# Editing a nanobody against a Parabacteroides monooxygenase family protein

The target, a monooxygenase family protein from Parabacteroides: MKKHFCQTALLSVVFLLFNHPLSIAEEADRLVIITAKLFVKDEYKEAFKQRVQPLIEATRKEEGCLRYEFYQDASDPTIFFFYEVYKNPEAQTFHGRQTYLEEFKQDRKVMLKQPPVTTIYDATQRK

The starting nanobody, numbered sequentially along its chain: QVQLQESGGGLVQPGGSLRLSCAASGTISSFSVMGWYRQAPGKERELVASIIGGPYTKYAESVEGRFTISRDNVKNTLYLQMNSLKPEDTAMYYCRDDTRDSWGQGTQVTVSS

In silico complex, binder last:
Amino acid sequence: MKKHFCQTALLSVVFLLFNHPLSIAEEADRLVIITAKLFVKDEYKEAFKQRVQPLIEATRKEEGCLRYEFYQDASDPTIFFFYEVYKNPEAQTFHGRQTYLEEFKQDRKVMLKQPPVTTIYDATQRK
Amino acid sequence: QVQLQESGGGLVQPGGSLRLSCAASGTISSFSVMGWYRQAPGKERELVASIIGGPYTKYAESVEGRFTISRDNVKNTLYLQMNSLKPEDTAMYYCRDDTRDSWGQGTQVTVSS
Repeated sequence: MKKHFCQTALLSVVFLLFNHPLSIAEEADRLVIITAKLFVKDEYKEAFKQRVQPLIEATRKEEGCLRYEFYQDASDPTIFFFYEVYKNPEAQTFHGRQTYLEEFKQDRKVMLKQPPVTTIYDATQRK
Repeated sequence: QVQLQESGGGLVQPGGSLRLSCAASGTISSFSVMGWYRQAPGKERELVASIIGGPYTKYAESVEGRFTISRDNVKNTLYLQMNSLKPEDTAMYYCRDDTRDSWGQGTQVTVSS
């Protein structure tokens, strides 16, 4: 742990030996999965479904977005769910900065009964 | 910040009609929930009508069938057509962007006498 090879060794002598991109390779293997559950006021459930469509379309064009899926609960039509998969943390950060996401978050505020429940996972697909 | 400005209020006889307009100083998202509210003296401000996108409208029971909300996204203008006006419709009418919590200054509608 404390093998700070680390920072101190960098100083003067060893620029020849420390040029392997180990950390980059490790990050490239890590998917980011986001799940978000949304609770919509009954009077807005149809408008909400319509509002989500341009968000889905724009997000699916992102190079780093591997999946962007939207579901409505079968038992309670006011509950909705997003399932999102990004190829790495940088791709998820890129999605988070898009103006169409910001606009969606602003537009949905009046439609929600309560704040969304969002969970973020770092993941590796098995097999 | 987008500013909202109402117009079209005035004095009208019972059974008459007025059309209110709400001009926005810039582009309003087509998915903003926009609304007309009214406040009569001594009463709380109440929702009259709201619209989101083109097809989704909602009206207070007291005005349904008489009032029509609409919007023109090219002109960034919200409208309220008020027909068959009654004395109880007398109030200050406000335009609001519900989504961004932005209000206009209001326009007075007076029905009767």

All structures and binding outcomes here are computed predictions, not measurements.

## Step 1: Tyr56Gly

This edit removes an aromatic side chain from the binder's CDR2. The parent (the best design so far) has no reliable placement on the target, so Tyr56 has no known partners. Does binding go down?

Prediction: No, it stays level. The glycine variant cannot be placed either, so this says little about the ring's value. The parent stays.

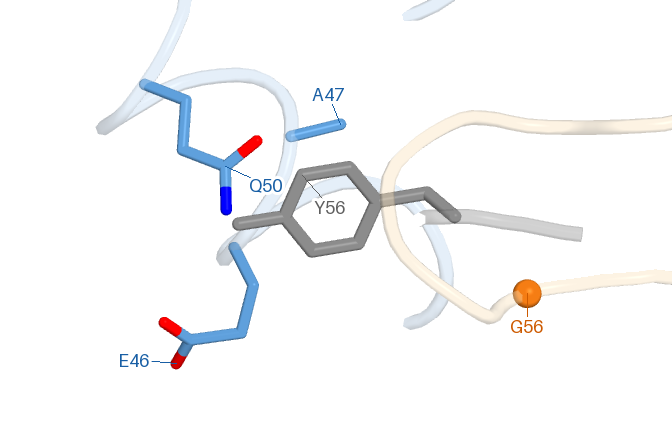
Tyr56Gly with target Glu46, Ala47 and Gln50; close-ups show the old side chain in gray, the new one in orange and target residues in blue. Throughout, dashed lines are the polar contacts of just the one model drawn; the text counts only contacts that most of the models share.

## Step 2: Arg100Met

Arg100, in the binder's CDR3, also lacks assignable contacts. Does a neutral methionine improve binding?

Prediction: No, it makes binding worse. The positive charge may be useful, but the pose remains too uncertain to say why. The edit is dropped.

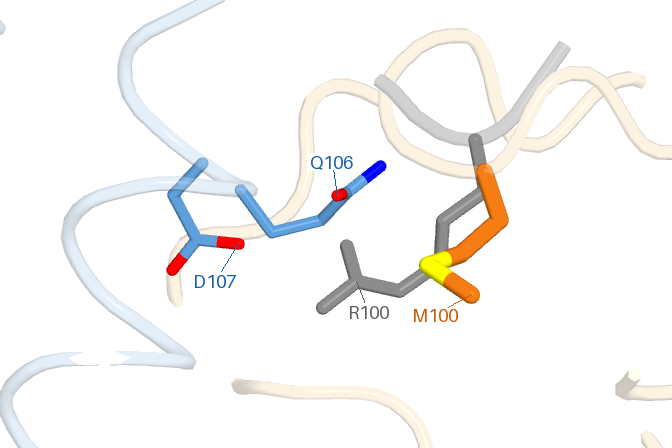
Arg100Met with target Gln106 and Asp107.

## Step 3: Phe31Leu and Arg100Asn

The binder trades a CDR1 ring for leucine and its CDR3 arginine for a short amide. Neither old residue has established contacts. Does this variant show enhanced affinity over the parent?

Prediction: No, diminished. No dependable pose emerges. Both variants lacking Arg100 fare worse, though here the leucine could share the blame. Neither edit is kept.

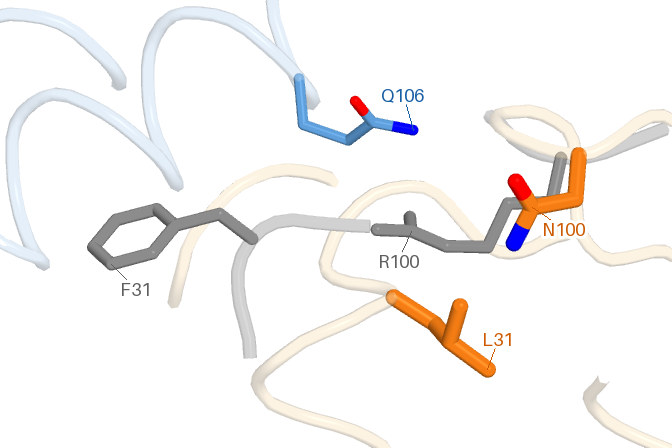
Phe31Leu and Arg100Asn with target Gln106, the old binder laid onto the new pose.

## Step 4: Pro55Met and Tyr56Phe

In the binder's CDR2, rigid proline becomes flexible methionine and tyrosine loses its hydroxyl. Their partners in the parent are unknown. Does binding weaken?

Prediction: No, it stays level. The binder still finds no definite position, leaving no contacts to interpret. The parent stays.

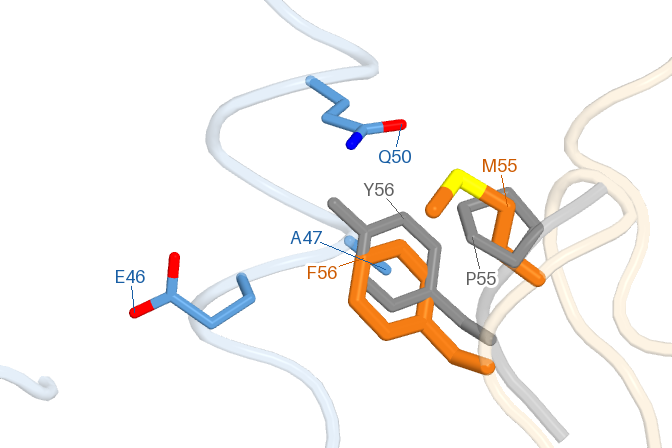
Pro55Met and Tyr56Phe with target Glu46, Ala47 and Gln50.

## Step 5: Ile52Thr and Asp98Glu

The binder's Ile52 (CDR2) becomes smaller and more polar, while Asp98 (CDR3) lengthens and keeps its charge. Neither has a trustworthy contact. Does the pair improve binding?

Prediction: No, it makes binding worse. With the pose unresolved and two edits at once, the cause is unclear. Both are dropped.

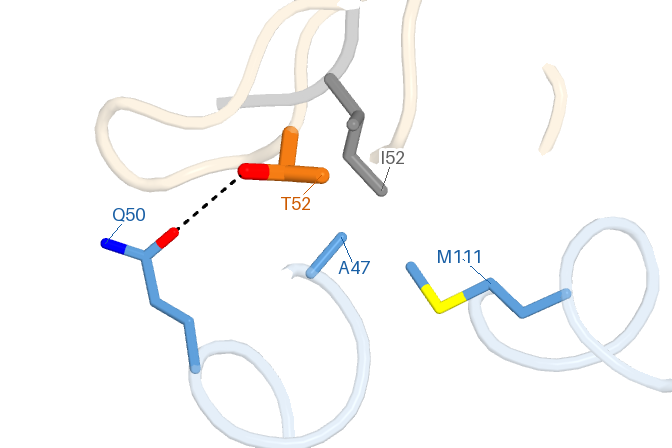
Ile52Thr with target Ala47, Gln50 and Met111.

## Step 6: Asp98Met

The binder's Asp98, with no known partner, now gives way to an uncharged, hydrophobic side chain. Is affinity enhanced over the parent?

Prediction: Yes, enhanced. A credible pose appears, with Met98 grazing target Val110. So light a contact hardly explains the gain; removing a negative charge near a hydrophobic residue may also help. This variant becomes the parent.

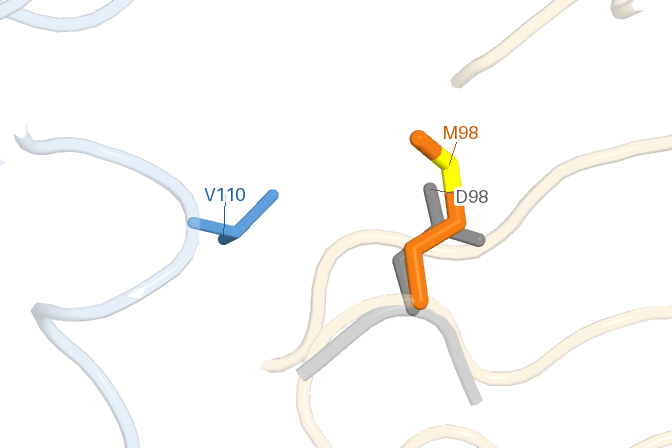
Asp98Met with target Val110.

## Step 7: Phe31Trp

In the parent, the binder's Phe31 rests against target Gln50 and Arg51. With a larger ring there, does binding go down?

Prediction: No, it goes up instead. Trp31 keeps both partners and also reaches target Asp107, although binder Ile52 loses target Tyr44. The broader indole probably bridges helical surfaces that phenylalanine cannot span. The edit is carried forward.

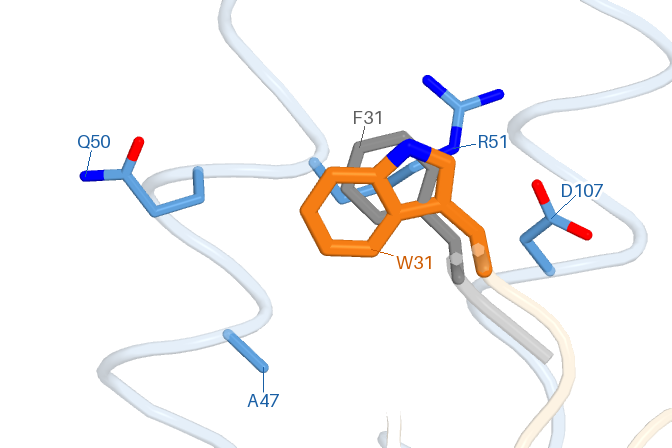
Phe31Trp with target Ala47, Gln50, Arg51 and Asp107.

## Step 8: Ser50Trp

The binder's Ser50, in CDR2, only brushes target Tyr44. Does a bulky tryptophan improve binding?

Prediction: Yes. Trp50 lies against target Glu43 and Tyr44, while binder Ile52 shifts from target Ala47 back to Tyr44. The ring likely fills space that serine leaves empty and gives the tyrosine an aromatic neighbor. This is the new parent.

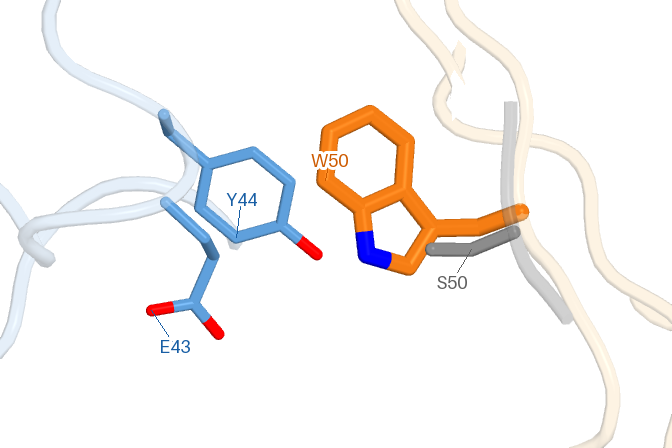
Ser50Trp with target Glu43 and Tyr44.

## Step 9: Lys58Asn

The binder's Lys58, in CDR2, leans on target Glu43. Does the shorter, neutral asparagine give enhanced affinity?

Prediction: No, comparable. Asn58 makes only a glancing contact with Glu43, which suggests that the lysine adds little despite the opposite charges. The parent keeps Lys58.

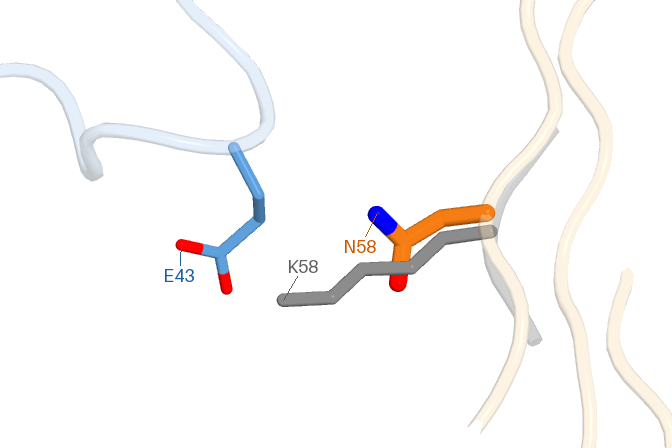
Lys58Asn with target Glu43.

## Step 10: Ser32Arg

The binder's Ser32, in CDR1, has no lasting contact with the target. With a long, positive side chain here, does binding drop?

Prediction: Yes, it goes down. Arg32 finds no consistent partner either, though binder Ile52 picks up target Ala47. The contacts do not explain the loss; the added bulk or charge may disturb the loop. The edit is dropped.

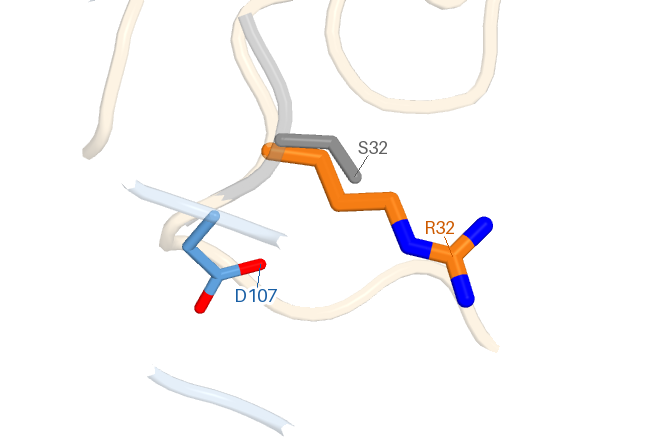
Ser32Arg with target Asp107.

## Step 11: Thr99Tyr

The binder's Thr99, in CDR3, sits against target Asp107. Does a large aromatic residue improve binding?

Prediction: No, it makes binding far worse. The binder can no longer be placed reliably. The ring may be too big for a spot so close to the target helix. Thr99 stays.

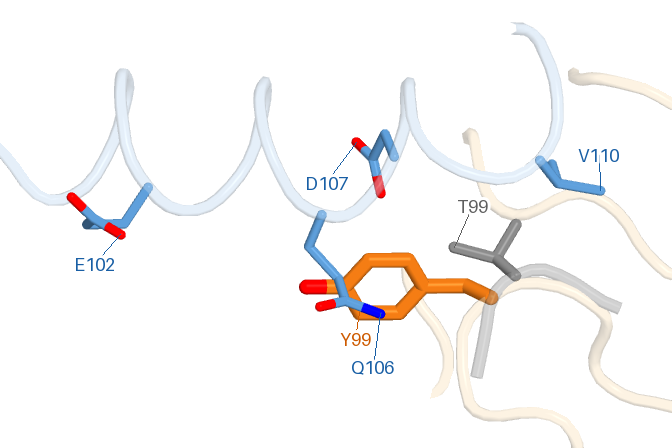
Thr99Tyr with target Glu102, Gln106, Asp107 and Val110, the variant laid onto the parent's pose.

## Step 12: Thr99Ile

The same binder threonine, beside target Asp107, becomes isoleucine, which is similarly branched but a little larger and has no hydroxyl. Is affinity enhanced?

Prediction: No, greatly diminished. Again the pose dissolves into uncertainty. Together with the tyrosine result, this suggests that the polar surroundings call for a small, polar side chain. The parent stays.

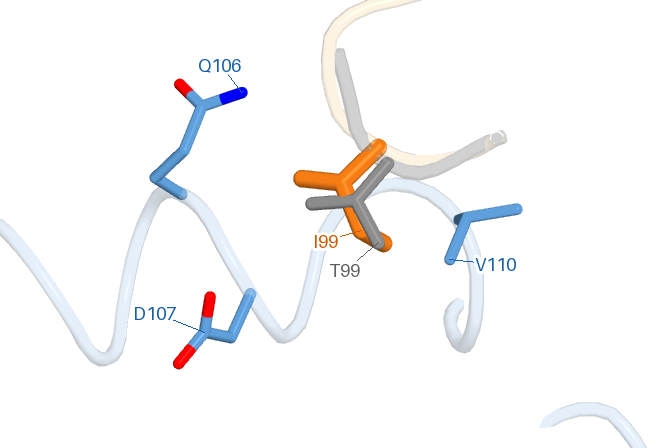
Thr99Ile with target Gln106, Asp107 and Val110, the variant laid onto the parent's pose.

## Step 13: Pro55Glu and Tyr56Phe

The binder's Pro55 makes no regular contact, while Tyr56 covers target Glu46, Ala47 and Gln50. With an acid replacing the proline and the tyrosine's hydroxyl removed, does binding go down?

Prediction: No, it goes up instead. Glu55 hydrogen-bonds to target Gln50, and Phe56 retains all three partners. The new bond is a plausible contributor, but neither edit is tested alone, so the credit belongs to the pair. Both are carried forward.

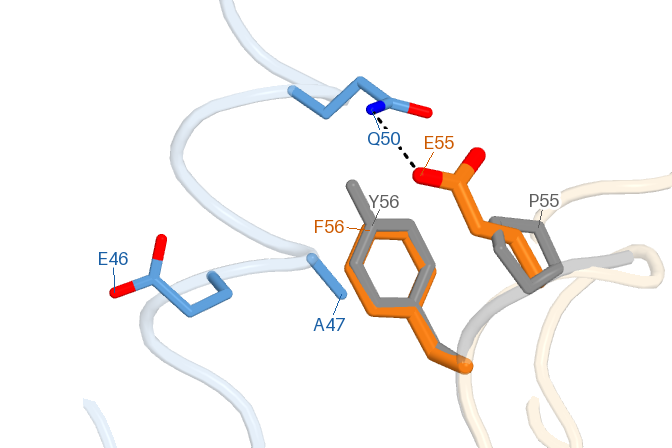
Pro55Glu and Tyr56Phe with target Glu46, Ala47 and Gln50.

## Step 14: Trp31Phe

The binder's Trp31 spans target Gln50, Arg51 and Asp107. Does returning to phenylalanine in this parent improve binding?

Prediction: No, it makes binding far worse. Phe31 keeps Arg51 and meets target Pro54 but loses Gln50 and Asp107. Binder Thr99 picks up Asp107, apparently without making up the loss. As in step 7, the larger ring seems to matter. Trp31 stays.

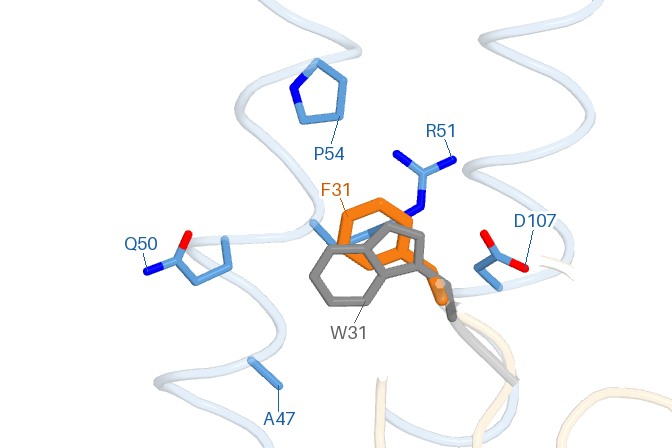
Trp31Phe with target Ala47, Gln50, Arg51, Pro54 and Asp107.

## Step 15: Phe56Thr

The binder's Phe56 lies across target Glu46, Ala47 and Gln50. Does a small, polar threonine give enhanced affinity over the parent?

Prediction: No, greatly diminished. Thr56 just skims Ala47, and binder Ile52 slips from target Tyr44 to Ala47. A flat ring probably covers the helix around the small alanine as threonine cannot. Glycine's neutral result in step 1 comes from a parent with no settled interface to lose. The edit is dropped.

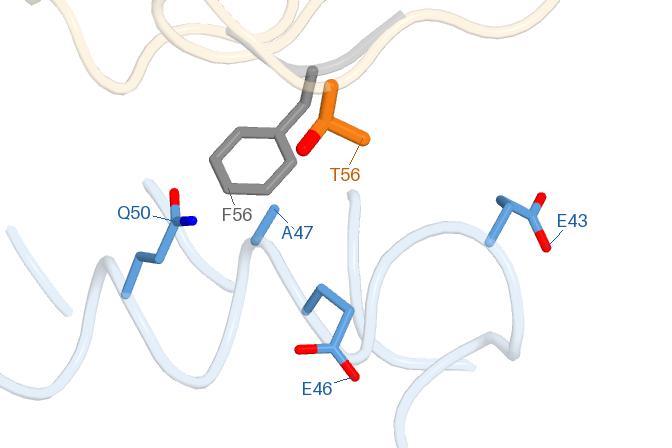
Phe56Thr with target Glu43, Glu46, Ala47 and Gln50.

## Step 16: Ser29Asn and Trp31Gly

In the binder's CDR1, Ser29 lightly touches target Asp107, and Trp31 contacts Gln50, Arg51 and Asp107. With an amide at 29 and no side chain at 31, does binding weaken?

Prediction: Yes, it goes down sharply, and no reliable pose remains. Given step 14, losing the indole is a likely cause, but the asparagine's share cannot be separated. Neither edit is kept.

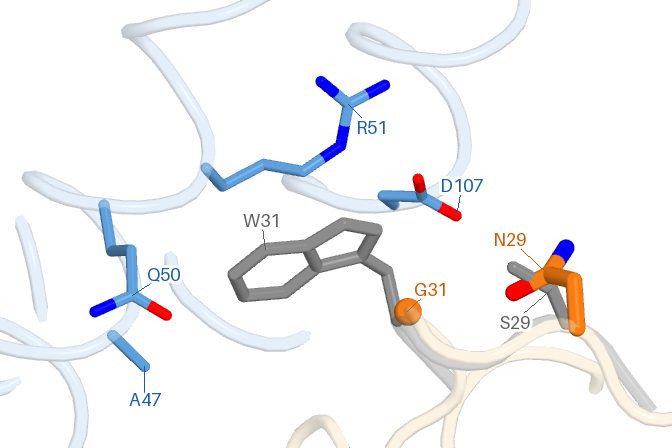
Ser29Asn and Trp31Gly with target Ala47, Gln50, Arg51 and Asp107, the variant laid onto the parent's pose.

## Step 17: Ser32Ala

The binder's Ser32 still has no regular partner on the target. Does removing its hydroxyl improve binding?

Prediction: No, it is roughly neutral. Ala32 also stays clear of the target. The position seems to accept either small residue, in contrast to arginine. The parent stays.

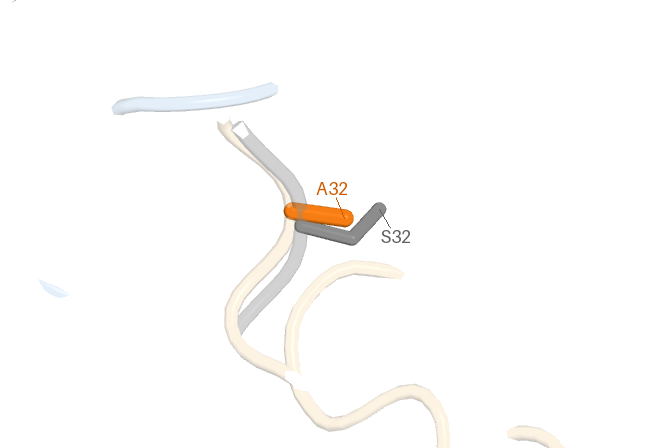
Ser32Ala, with no target residue close enough to be drawn.

## The final design

The best design is the variant from step 13: QVQLQESGGGLVQPGGSLRLSCAASGTISSWSVMGWYRQAPGKERELVAWIIGGEFTKYAESVEGRFTISRDNVKNTLYLQMNSLKPEDTAMYYCRDMTRDSWGQGTQVTVSS

It carries Phe31Trp, Ser50Trp, Pro55Glu, Tyr56Phe and Asp98Met. It is predicted to bind far better than the start, with moderate confidence in the modelled interface.

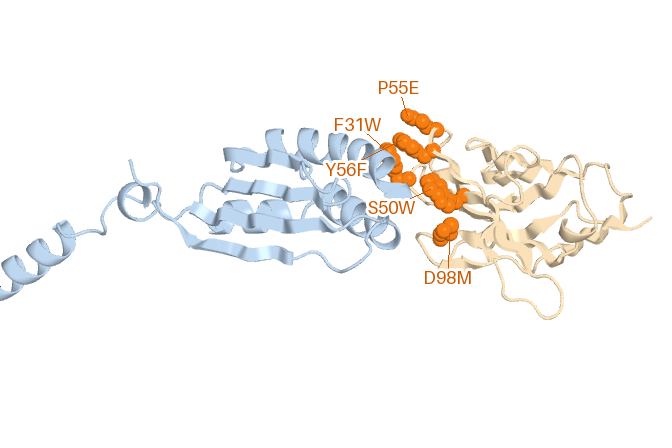
The whole final complex, with the target pale blue, the binder pale orange and side chains that differ from the start as orange spheres.

## What this target wants from a binder

The predictions favor broad aromatic side chains laid against the target's helices. Binder Trp31 bridges target Gln50, Arg51 and Asp107, Trp50 covers Glu43 and Tyr44, and Phe56 covers Glu46, Ala47 and Gln50. Beside them, binder Val33 and Ile52 add hydrophobic contact with target Tyr44, and Val33 also reaches Val110.

Polar residues complete the modelled interface. Binder Glu55, introduced together with Phe56, hydrogen-bonds to target Gln50, and the small Thr99 now rests against target Gln106. Methionine is favored over aspartate at binder position 98, although it is not a main contact. Position 58 tolerates lysine or asparagine, and position 32 serine or alanine.

The predictions argue against shrinking the binder's rings at 31 and 56, placing larger, more hydrophobic residues at 99, or putting arginine at 32. More tentatively, since the evidence comes from designs without a settled pose, they favor keeping Arg100.